# Editing an antibody Fv against a Cro/Cl family transcriptional regulator

Target, a Cro/Cl family transcriptional regulator from Comamonadaceae: MKHAAFAKRASTEAGGPTALARALGKSPSEISQWISGRRPIPAACAASLEKLTSVTRQDLFPDQYTQIWPELAQPSTPGKEVGND

Starting Fv, numbered sequentially along each chain: VH: QVQLVQSGAEVKKPGASVKVSCKASGYTFTNEPIHWVRQAPGQGLEWMGTILKIGSFKNYAQKFQGRVSMTRDTSTSTVYMELSSLRYEDTAVYYCARLGSYSRSDSRNHYNITEAYWGQGTLVTVSS VL: QSVLTQPASVSGSPGQSITISCTGTSSDVLRDDAVSWYQQHPGKAPKLMIYEDSERPSGVSSRFSGSKSGNTASLTISGLQAEDEADYYCFSDAGNSNLVFGGGTKLTVL

Structure prediction before any mutation:
């Protein structure tokens, strides 16, 4: 359910599902399955989505992302956001 | 907040090219996917294409294939749209925009984009 | 012509409700695609009113609601006000990977 909304967002950003599939090296059928909610976005695809689109690994796996990607458990780097307060 | 600031109005002759810039400014996510949309006087909105976070990934509307080029300079958070072989019907306001990227208000969204953002528009006039 | 068909104009009186339709030209257009709705006042950039078929961005009045059934999306504006007079565009996938705006609907508040 949540992944379908993120897949739709990524698809719109790429210019449609076929364009997203090309950018990710996936088939349009795989993207269609994500968009319809028939299948979740695999964790293996999350980094590529984050590299290309606004959808992040944390968006897709909010409860597990630091377990899947331990390097993301580090504190935020200062200077990316004005006044982390 | 994020702002998209576009270059100024241009007057071009038929057959020339125009290059419109769109600079993202604001906080932390200024190199995001950008769409280009144009609007001829008195007409509707027309999607031209998109460029993803990595500038080599672009998708152009079929109508503009061969005439449009979109590029990104991540060091300046700027996207460019170049339209070549200009015709009189290319007279329009050209917008850059973030479409389909927004934060949810329900706090489950960890991405701080609250709505679509549009540049102020750039009028390109094609005239002899 | 756009593969998303909107009526050219609609009108309503203050306080009334109106619905603007956006229909894909084939049964596959819009069915599985996210639809957004944009409002545009003269001389201004468009403003997002509805995304993902029915979601409202922060700051958009609850008088605006969106829905989608099959290949038809609908924008409903209740409690019409004079400032709602604008052009309204749907936006979605046109099939074959191009995004497209509908032709636009001019809303007149009488």
């Amino acid at each position: 359910m949540k992944h379908a909304a993120f897949a739709k967002r990524a698809s719109t950003e790429a210019g449609g599902p076929t364009a997203l599939a090309r950018a990710l090296g996936k088939s349009p059928s795989e993207i269609s399955q994500w968009i319809s909610g028939r299948r979740p976005i695999p964790a293996a695809c999350a980094a590529s989505l984050e590299k290309l689109t606004s959808v992040t690994r944390q968006d897709l796996f909010p409860d597990q992302y630091t377990q899947i990607w331990p390097e993301l458990a580090q504190p935020s780097t200062p200077g990316k956001e004005v006044g982390n307060d | 907040q994020v702002q998209l600031v576009q270059s100024g109005a241009e007057v071009k002759k038929p057959g020339a090219s125009v290059k419109v810039s769109c600079k993202a400014s604001g906080y932390t996510f200024t190199n995001e996917p950008i769409h280009w949309v144009r609007q001829a006087p008195g007409q509707g909105l027309e999607w031209m294409g998109t460029i993803l976070k990595i500038g080599s990934f672009k998708n152009y509307a079929q109508k503009f294939q061969g005439r449009v080029s979109m590029t990104r300079d991540t060091s300046t958070s700027t996207v460019y749209m170049e339209l070549s072989s200009l015709r009189y019907e290319d007279t329009a306001v050209y917008y850059c925009a973030r479409l389909g990227s927004y934060s949810r208000s329900d706090s489950r969204n960890h991405y701080n984009i609250t709505e679509a953002y549009w540049g102020q528009g750039t009028l390109v006039t094609v005239s002899s | 012509q756009s593969v998303l068909t909107q009526p050219a104009s609609v009108s309503g009186s203050p306080g009334q409700s109106i619905t603007i339709s956006c229909t894909g030209t084939s049964s596959d257009v819009l069915r599985d695609d996210a639809v957004s709705w944009y409002q545009q006042h003269p001389g201004k950039a468009p403003k997002l009113m509805i995304y993902e078929d029915s979601e409202r961005p922060s700051g958009v009045s609850s008088r605006f609601s969106g829905s989608k059934s099959g290949n038809t999306a609908s924008l409903t504006i209740s409690g019409l006000q004079a400032e709602d007079e604008a052009d309204y565009y749907c936006f979605s996938d046109a099939g074959n990977s191009n995004l497209v705006f509908g032709g636009g609907t001019k809303l007149t508040v009488l």

All structures and binding effects described here are predicted by computation, and none is measured in a laboratory.

## Heavy-chain G100N

Problem: What happens when G100N adds an amide side chain in CDR-H3?

Solution: The variant ranks about the same as the starting design, which remains the parent sequence. Glycine only grazes target R9, T12 and E13, whereas asparagine packs against T12. The pose shifts and light-chain D93 meets target P17, with no clear net benefit.

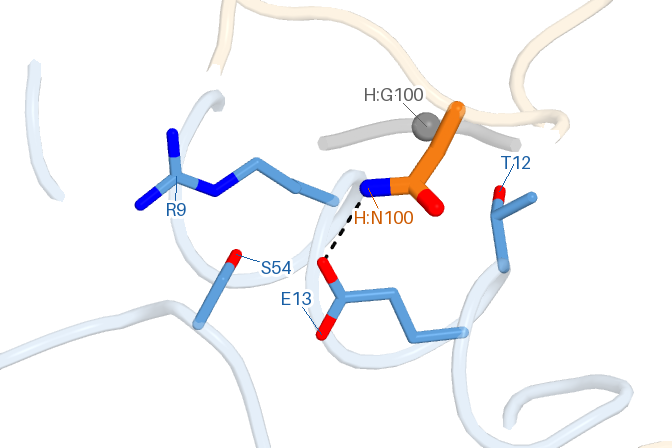
Heavy-chain G100N near target R9, T12 and E13, with the old side chain gray, the new one orange and target residues blue. These views use one predicted model apiece and draw its polar contacts as dashes; the text counts only contacts that most of the models share.

## Light-chain S97D

Problem: How does S97D, a negative charge in CDR-L3, affect the complex?

Solution: It is predicted to stabilize the complex, and the variant becomes the parent sequence. Serine lightly brushes target G15, G16, T18 and A19. Aspartate packs against G16, T18 and A19 and hydrogen-bonds to the backbone of T18 and A19. These two residues lie at the start of a helix, where free backbone NH groups suit a carboxylate, which probably explains the gain.

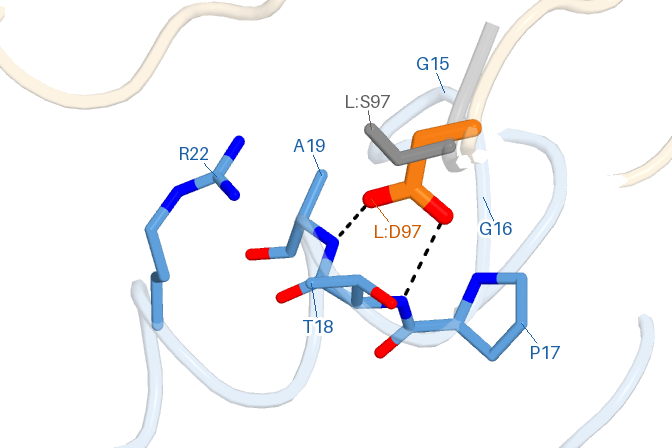
Light-chain S97D beside target G16, T18, A19 and R22.

## Heavy-chain I54D

Problem: What follows when I54D swaps a hydrophobic CDR-H2 residue for an acidic one?

Solution: Predicted affinity is higher, so I54D joins light-chain S97D in the parent sequence. Isoleucine packs against target K51 and L52, which aspartate scarcely reaches, and the pose shifts. Heavy-chain F57 leaves target L52 and gains A19 and R22. Heavy-chain N59 moves its hydrogen bond from the target's G15 backbone to that of A14, and heavy-chain K53 stops packing on target T53. Since aspartate itself contacts so little, the benefit may come from this rearrangement.

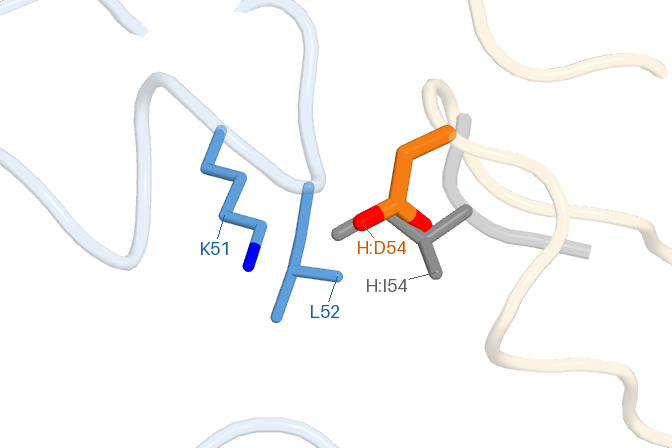
Heavy-chain I54D near target K51 and L52.

## Heavy-chain N59Y

Problem: How does the design fare with N59Y, an aromatic ring in CDR-H2?

Solution: The variant ranks far worse and is dropped. Asparagine hydrogen-bonds to the backbone of target A14, while with tyrosine no reliable pose emerges. The ring plausibly needs more room than is available so close to the target's main chain.

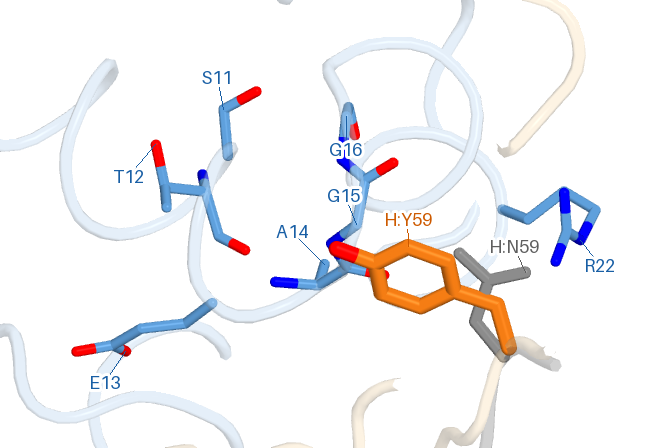
Heavy-chain N59Y laid onto the parent sequence's pose, near target A14, G15 and R22.

## Light-chain L99T

Problem: What does the smaller, polar side chain of L99T do in CDR-L3?

Solution: Predicted affinity is essentially unchanged, and leucine stays. Leucine packs on target T12 and G15. Threonine gives up T12 but keeps G15 and hydrogen-bonds to its backbone. Light-chain F91 takes up packing on T12, while heavy-chain D54 meets target K51 and heavy-chain N59 bonds to target R22. The gains and the loss appear to balance.

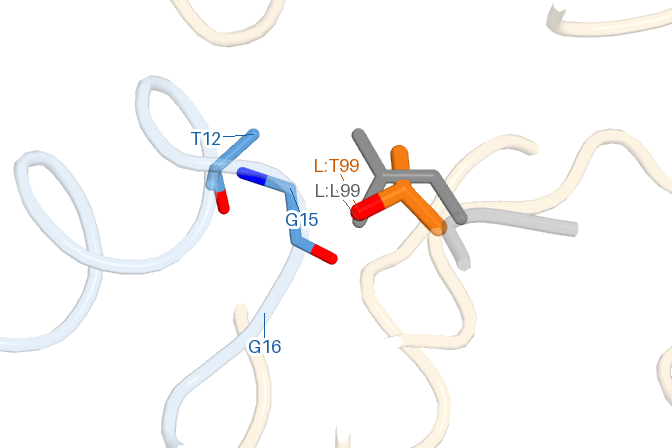
Light-chain L99T beside target T12, G15 and G16.

## Heavy-chain H35Y

Problem: What comes of exchanging one ring for another with H35Y in CDR-H1?

Solution: The edit is predicted to destabilize the complex greatly and is not kept. Histidine hydrogen-bonds to the backbone of target T12 and packs on E13, but tyrosine holds no lasting contact. The pose shifts, and although heavy-chain D54 reaches target K51, heavy-chain T50 loses its hold on target E13 and A14. The longer ring probably cannot reproduce histidine's bonding geometry.

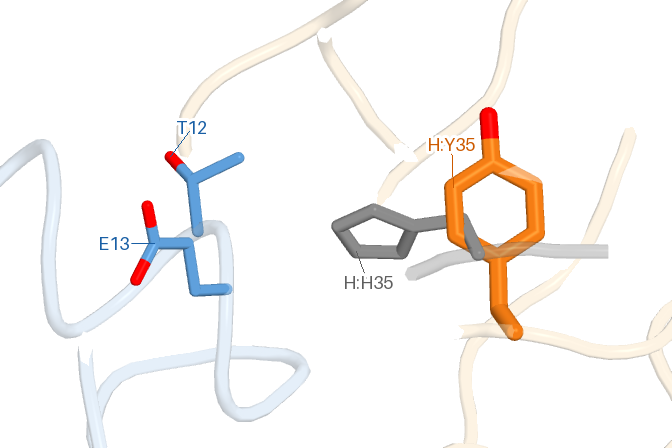
Heavy-chain H35Y next to target T12 and E13.

## Heavy-chain F57M

Problem: What is the effect of F57M, a flexible hydrophobic side chain in CDR-H2?

Solution: Predicted affinity is much lower, so phenylalanine stays. Its ring lies against A19, R22 and A23 on a target helix, whereas methionine packs on A23 and target L52. In the shifted pose, heavy-chain L52 loses target E13 and heavy-chain N59 bonds to the target's G15 backbone. Hydrophobic character alone does not seem sufficient here.

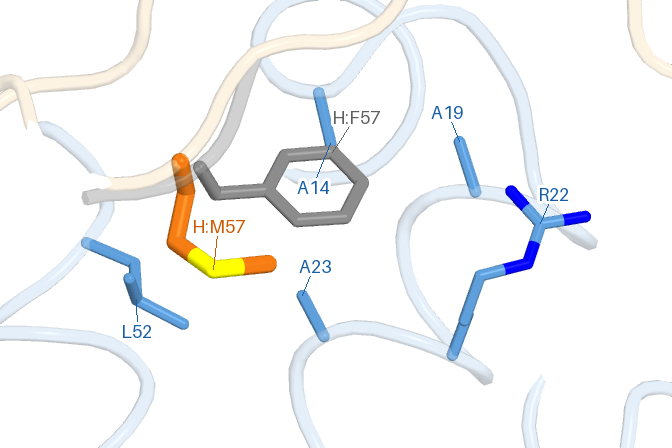
Heavy-chain F57M among target A19, R22, A23 and L52.

## Heavy-chain S103R

Problem: Does a long, positive side chain in CDR-H3, from S103R, change the ranking?

Solution: The variant ranks about level with the parent sequence and is set aside. Serine only skims target F6, R9 and D59. Arginine could in principle pair with D59, but it forms no steady target contact.

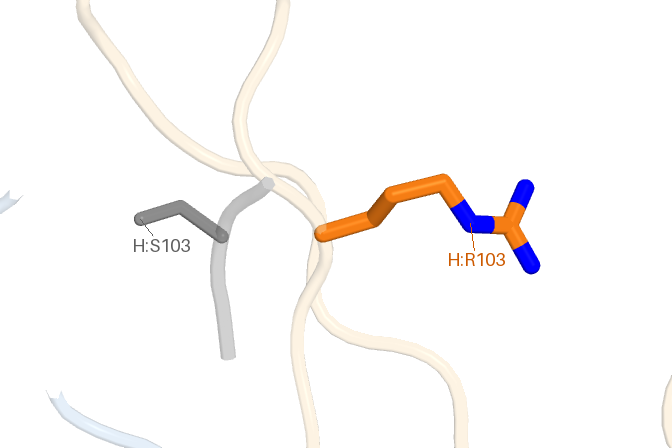
Heavy-chain S103R, with the old binder laid onto the new pose and no target residue close enough to draw.

## Light-chain N98S

Problem: What does shortening a polar CDR-L3 residue with N98S do?

Solution: It is predicted to leave stability about the same and is not carried forward. Asparagine has only a glancing contact with target G15. With serine, a hydrogen bond joins the backbones of position 98 and G15. That bond needs no particular side chain and brings no evident advantage.

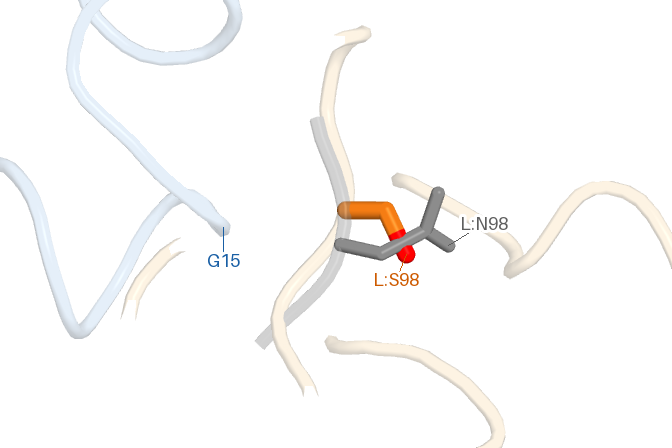
Light-chain N98S beside target G15.

## Heavy-chain R98I

Problem: What happens when R98I removes a positive charge at the base of CDR-H3?

Solution: Predicted affinity hardly moves, and the parent sequence stands. Arginine forms a salt bridge with target E13, while isoleucine makes no steady contact. Heavy-chain K53 also trades packing on target K51 for T53. The bridge may be worth little because pairing charges means stripping water from both.

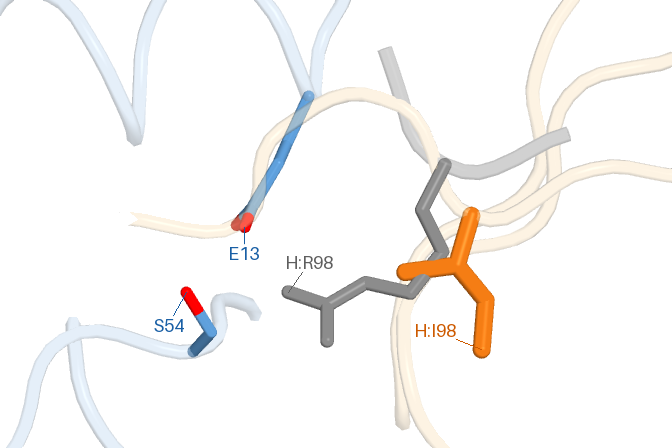
Heavy-chain R98I near target E13 and S54.

## Heavy-chain S101E

Problem: How does the complex respond to the acidic CDR-H3 edit S101E?

Solution: The ranking is much the same, so serine stays. Serine just grazes target R9, and glutamate only brushes R9, E13 and S54. No salt bridge with R9 appears, so an opposite charge nearby does not guarantee a useful pair.

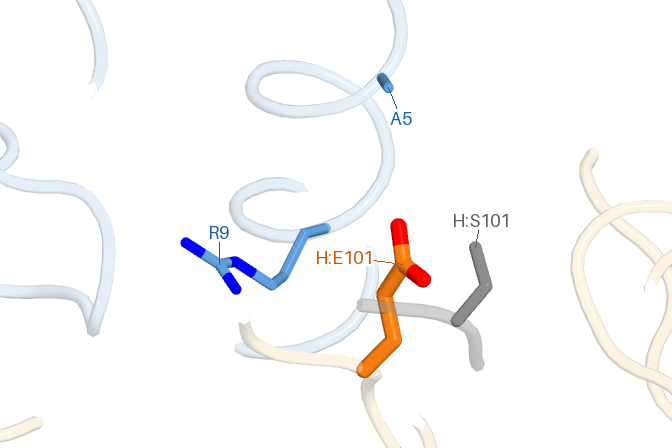
Heavy-chain S101E near target A5 and R9.

## Heavy-chain F57S

Problem: What results when F57S replaces the CDR-H2 ring with a small hydroxyl side chain?

Solution: Predicted affinity is about the same, and the edit is not adopted. The ring's packing on target A19, R22 and A23 gives way to faint contact with A23 and L52, and light-chain D97 loses a salt bridge with target R22. Meanwhile, heavy-chain K53 and D54 gain packing on target T53 and L52 respectively, and heavy-chain N59 switches from the target's A14 backbone to G15. These adjustments may compensate, and the ring is evidently not essential.

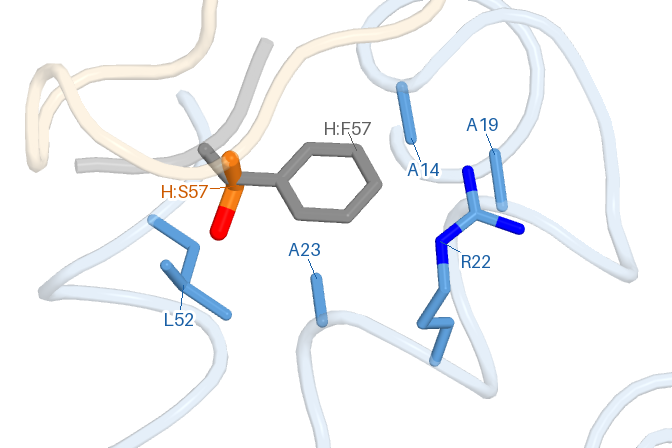
Heavy-chain F57S among target A19, R22, A23 and L52.

## Heavy-chain F57Q

Problem: And what of F57Q, a longer polar side chain at the same position?

Solution: This variant ranks far worse and is discarded. Like methionine, glutamine packs on target A23 and L52 in place of the ring's A19, R22 and A23, while heavy-chain N59 gains hydrogen bonds to target R22 and the G15 backbone. Lost ring packing cannot be the whole cause, because serine loses it too. A long, flexible side chain may settle unfavorably toward target L52, though the contacts leave this uncertain.

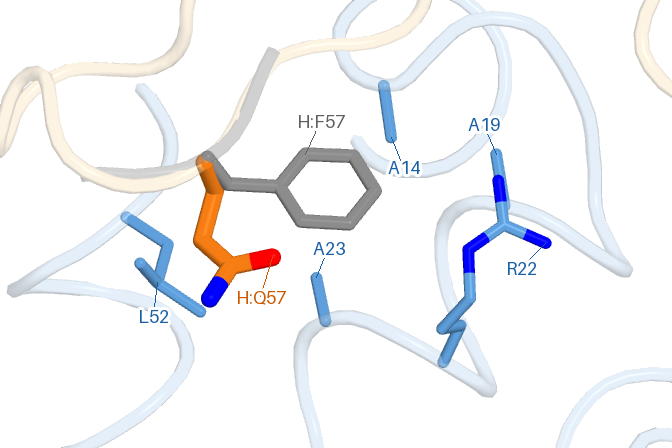
Heavy-chain F57Q among target A19, R22, A23 and L52.

## Heavy-chain P33R

Problem: How does P33R, a large cation in CDR-H1, affect predicted binding?

Solution: It is predicted to destabilize the complex severely, and proline is retained. Proline packs on target E13 and T53, whereas the arginine variant has no dependable pose. Although its charge complements E13, arginine may be too large for the site, or the loop may rely on proline's rigidity.

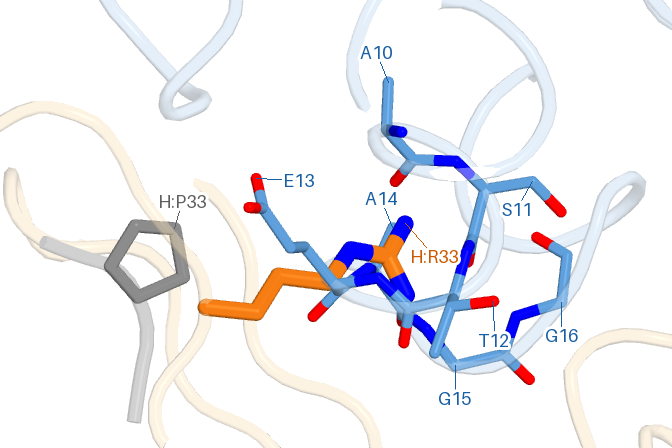
Heavy-chain P33R laid onto the parent sequence's pose, near target T12, E13 and A14.

## Heavy-chain K53Y

Problem: What does trading a CDR-H2 charge for a ring with K53Y do?

Solution: Predicted affinity is far lower, and the edit is dropped. Lysine hydrogen-bonds to the backbone of target E50, packs on K51 and L52, and shares a backbone-to-backbone bond with target L52. With tyrosine, the binder cannot be placed with confidence. These target residues end a helix, where exposed carbonyls likely suit lysine's positive tip better than a bulky, neutral ring.

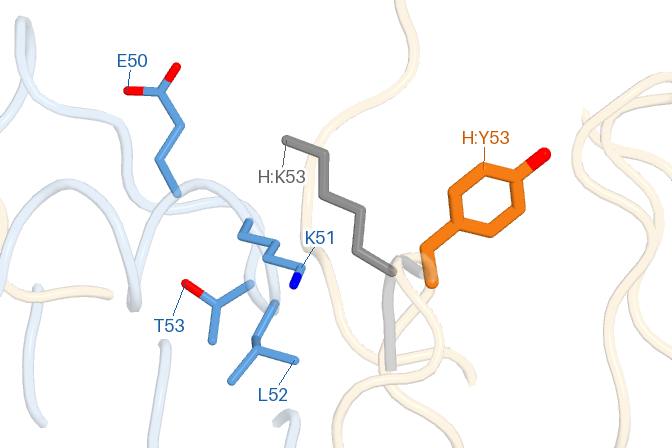
Heavy-chain K53Y laid onto the parent sequence's pose, beside target E50, K51, L52 and T53.

## Heavy-chain R98N

Problem: How does R98N, a short neutral amide at the base of CDR-H3, compare?

Solution: The variant ranks on a par with the parent sequence, which is kept. The salt bridge to target E13 disappears, asparagine finds no stable contact, and light-chain E52 gains packing on target A5. Together with R98I, this suggests that the bridge is dispensable.

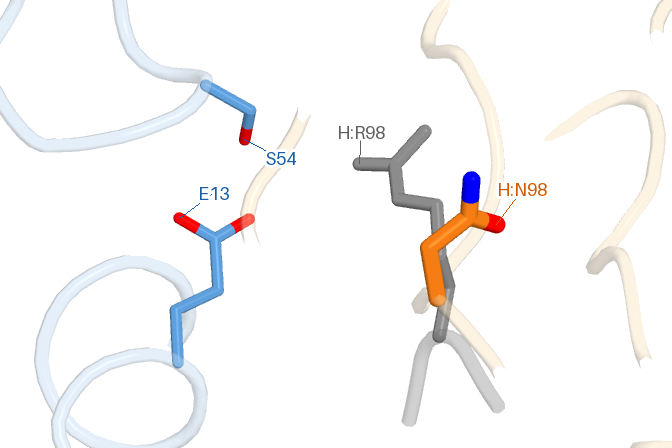
Heavy-chain R98N near target E13 and S54.

## What this target wants from a binder

The best design carries light-chain S97D and heavy-chain I54D: VH: QVQLVQSGAEVKKPGASVKVSCKASGYTFTNEPIHWVRQAPGQGLEWMGTILKDGSFKNYAQKFQGRVSMTRDTSTSTVYMELSSLRYEDTAVYYCARLGSYSRSDSRNHYNITEAYWGQGTLVTVSS VL: QSVLTQPASVSGSPGQSITISCTGTSSDVLRDDAVSWYQQHPGKAPKLMIYEDSERPSGVSSRFSGSKSGNTASLTISGLQAEDEADYYCFSDAGNDNLVFGGGTKLTVL

It ranks far better than the starting design, and its predicted interface is moderately confident.

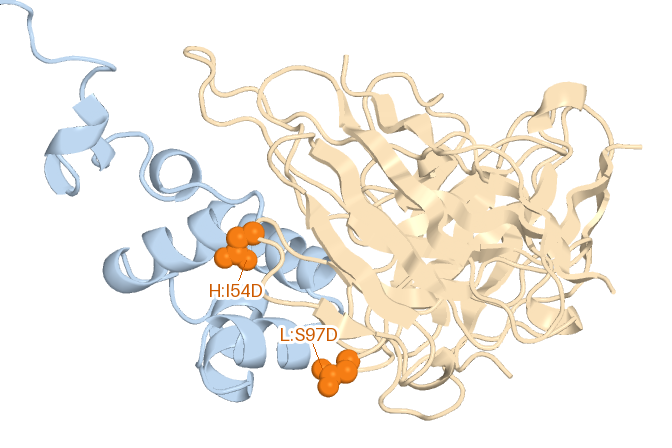
The final complex, with the target pale blue, the binder pale orange and the side chains that differ from the start as orange spheres.

The predictions favor side chains that meet the target's exposed backbone: aspartate at light-chain 97 for the helix start at T18 and A19, lysine at heavy-chain 53 for the helix end around E50, histidine at heavy-chain 35 for T12, and asparagine at heavy-chain 59 for A14. They also favor compact proline at heavy-chain 33 and aspartate over isoleucine at heavy-chain 54. Heavy-chain W47, T50 and L52 help cover target E13 to G15, but their importance is untested.

Heavy-chain 57 accepts phenylalanine or serine, while methionine and glutamine rank far worse. The edits tried in CDR-H3 and at light-chain 98 and 99 make little predicted difference. The changes to avoid are tyrosine at heavy-chain 35, 53 or 59 and arginine at heavy-chain 33, all of which put a large side chain where the modelled fit appears close.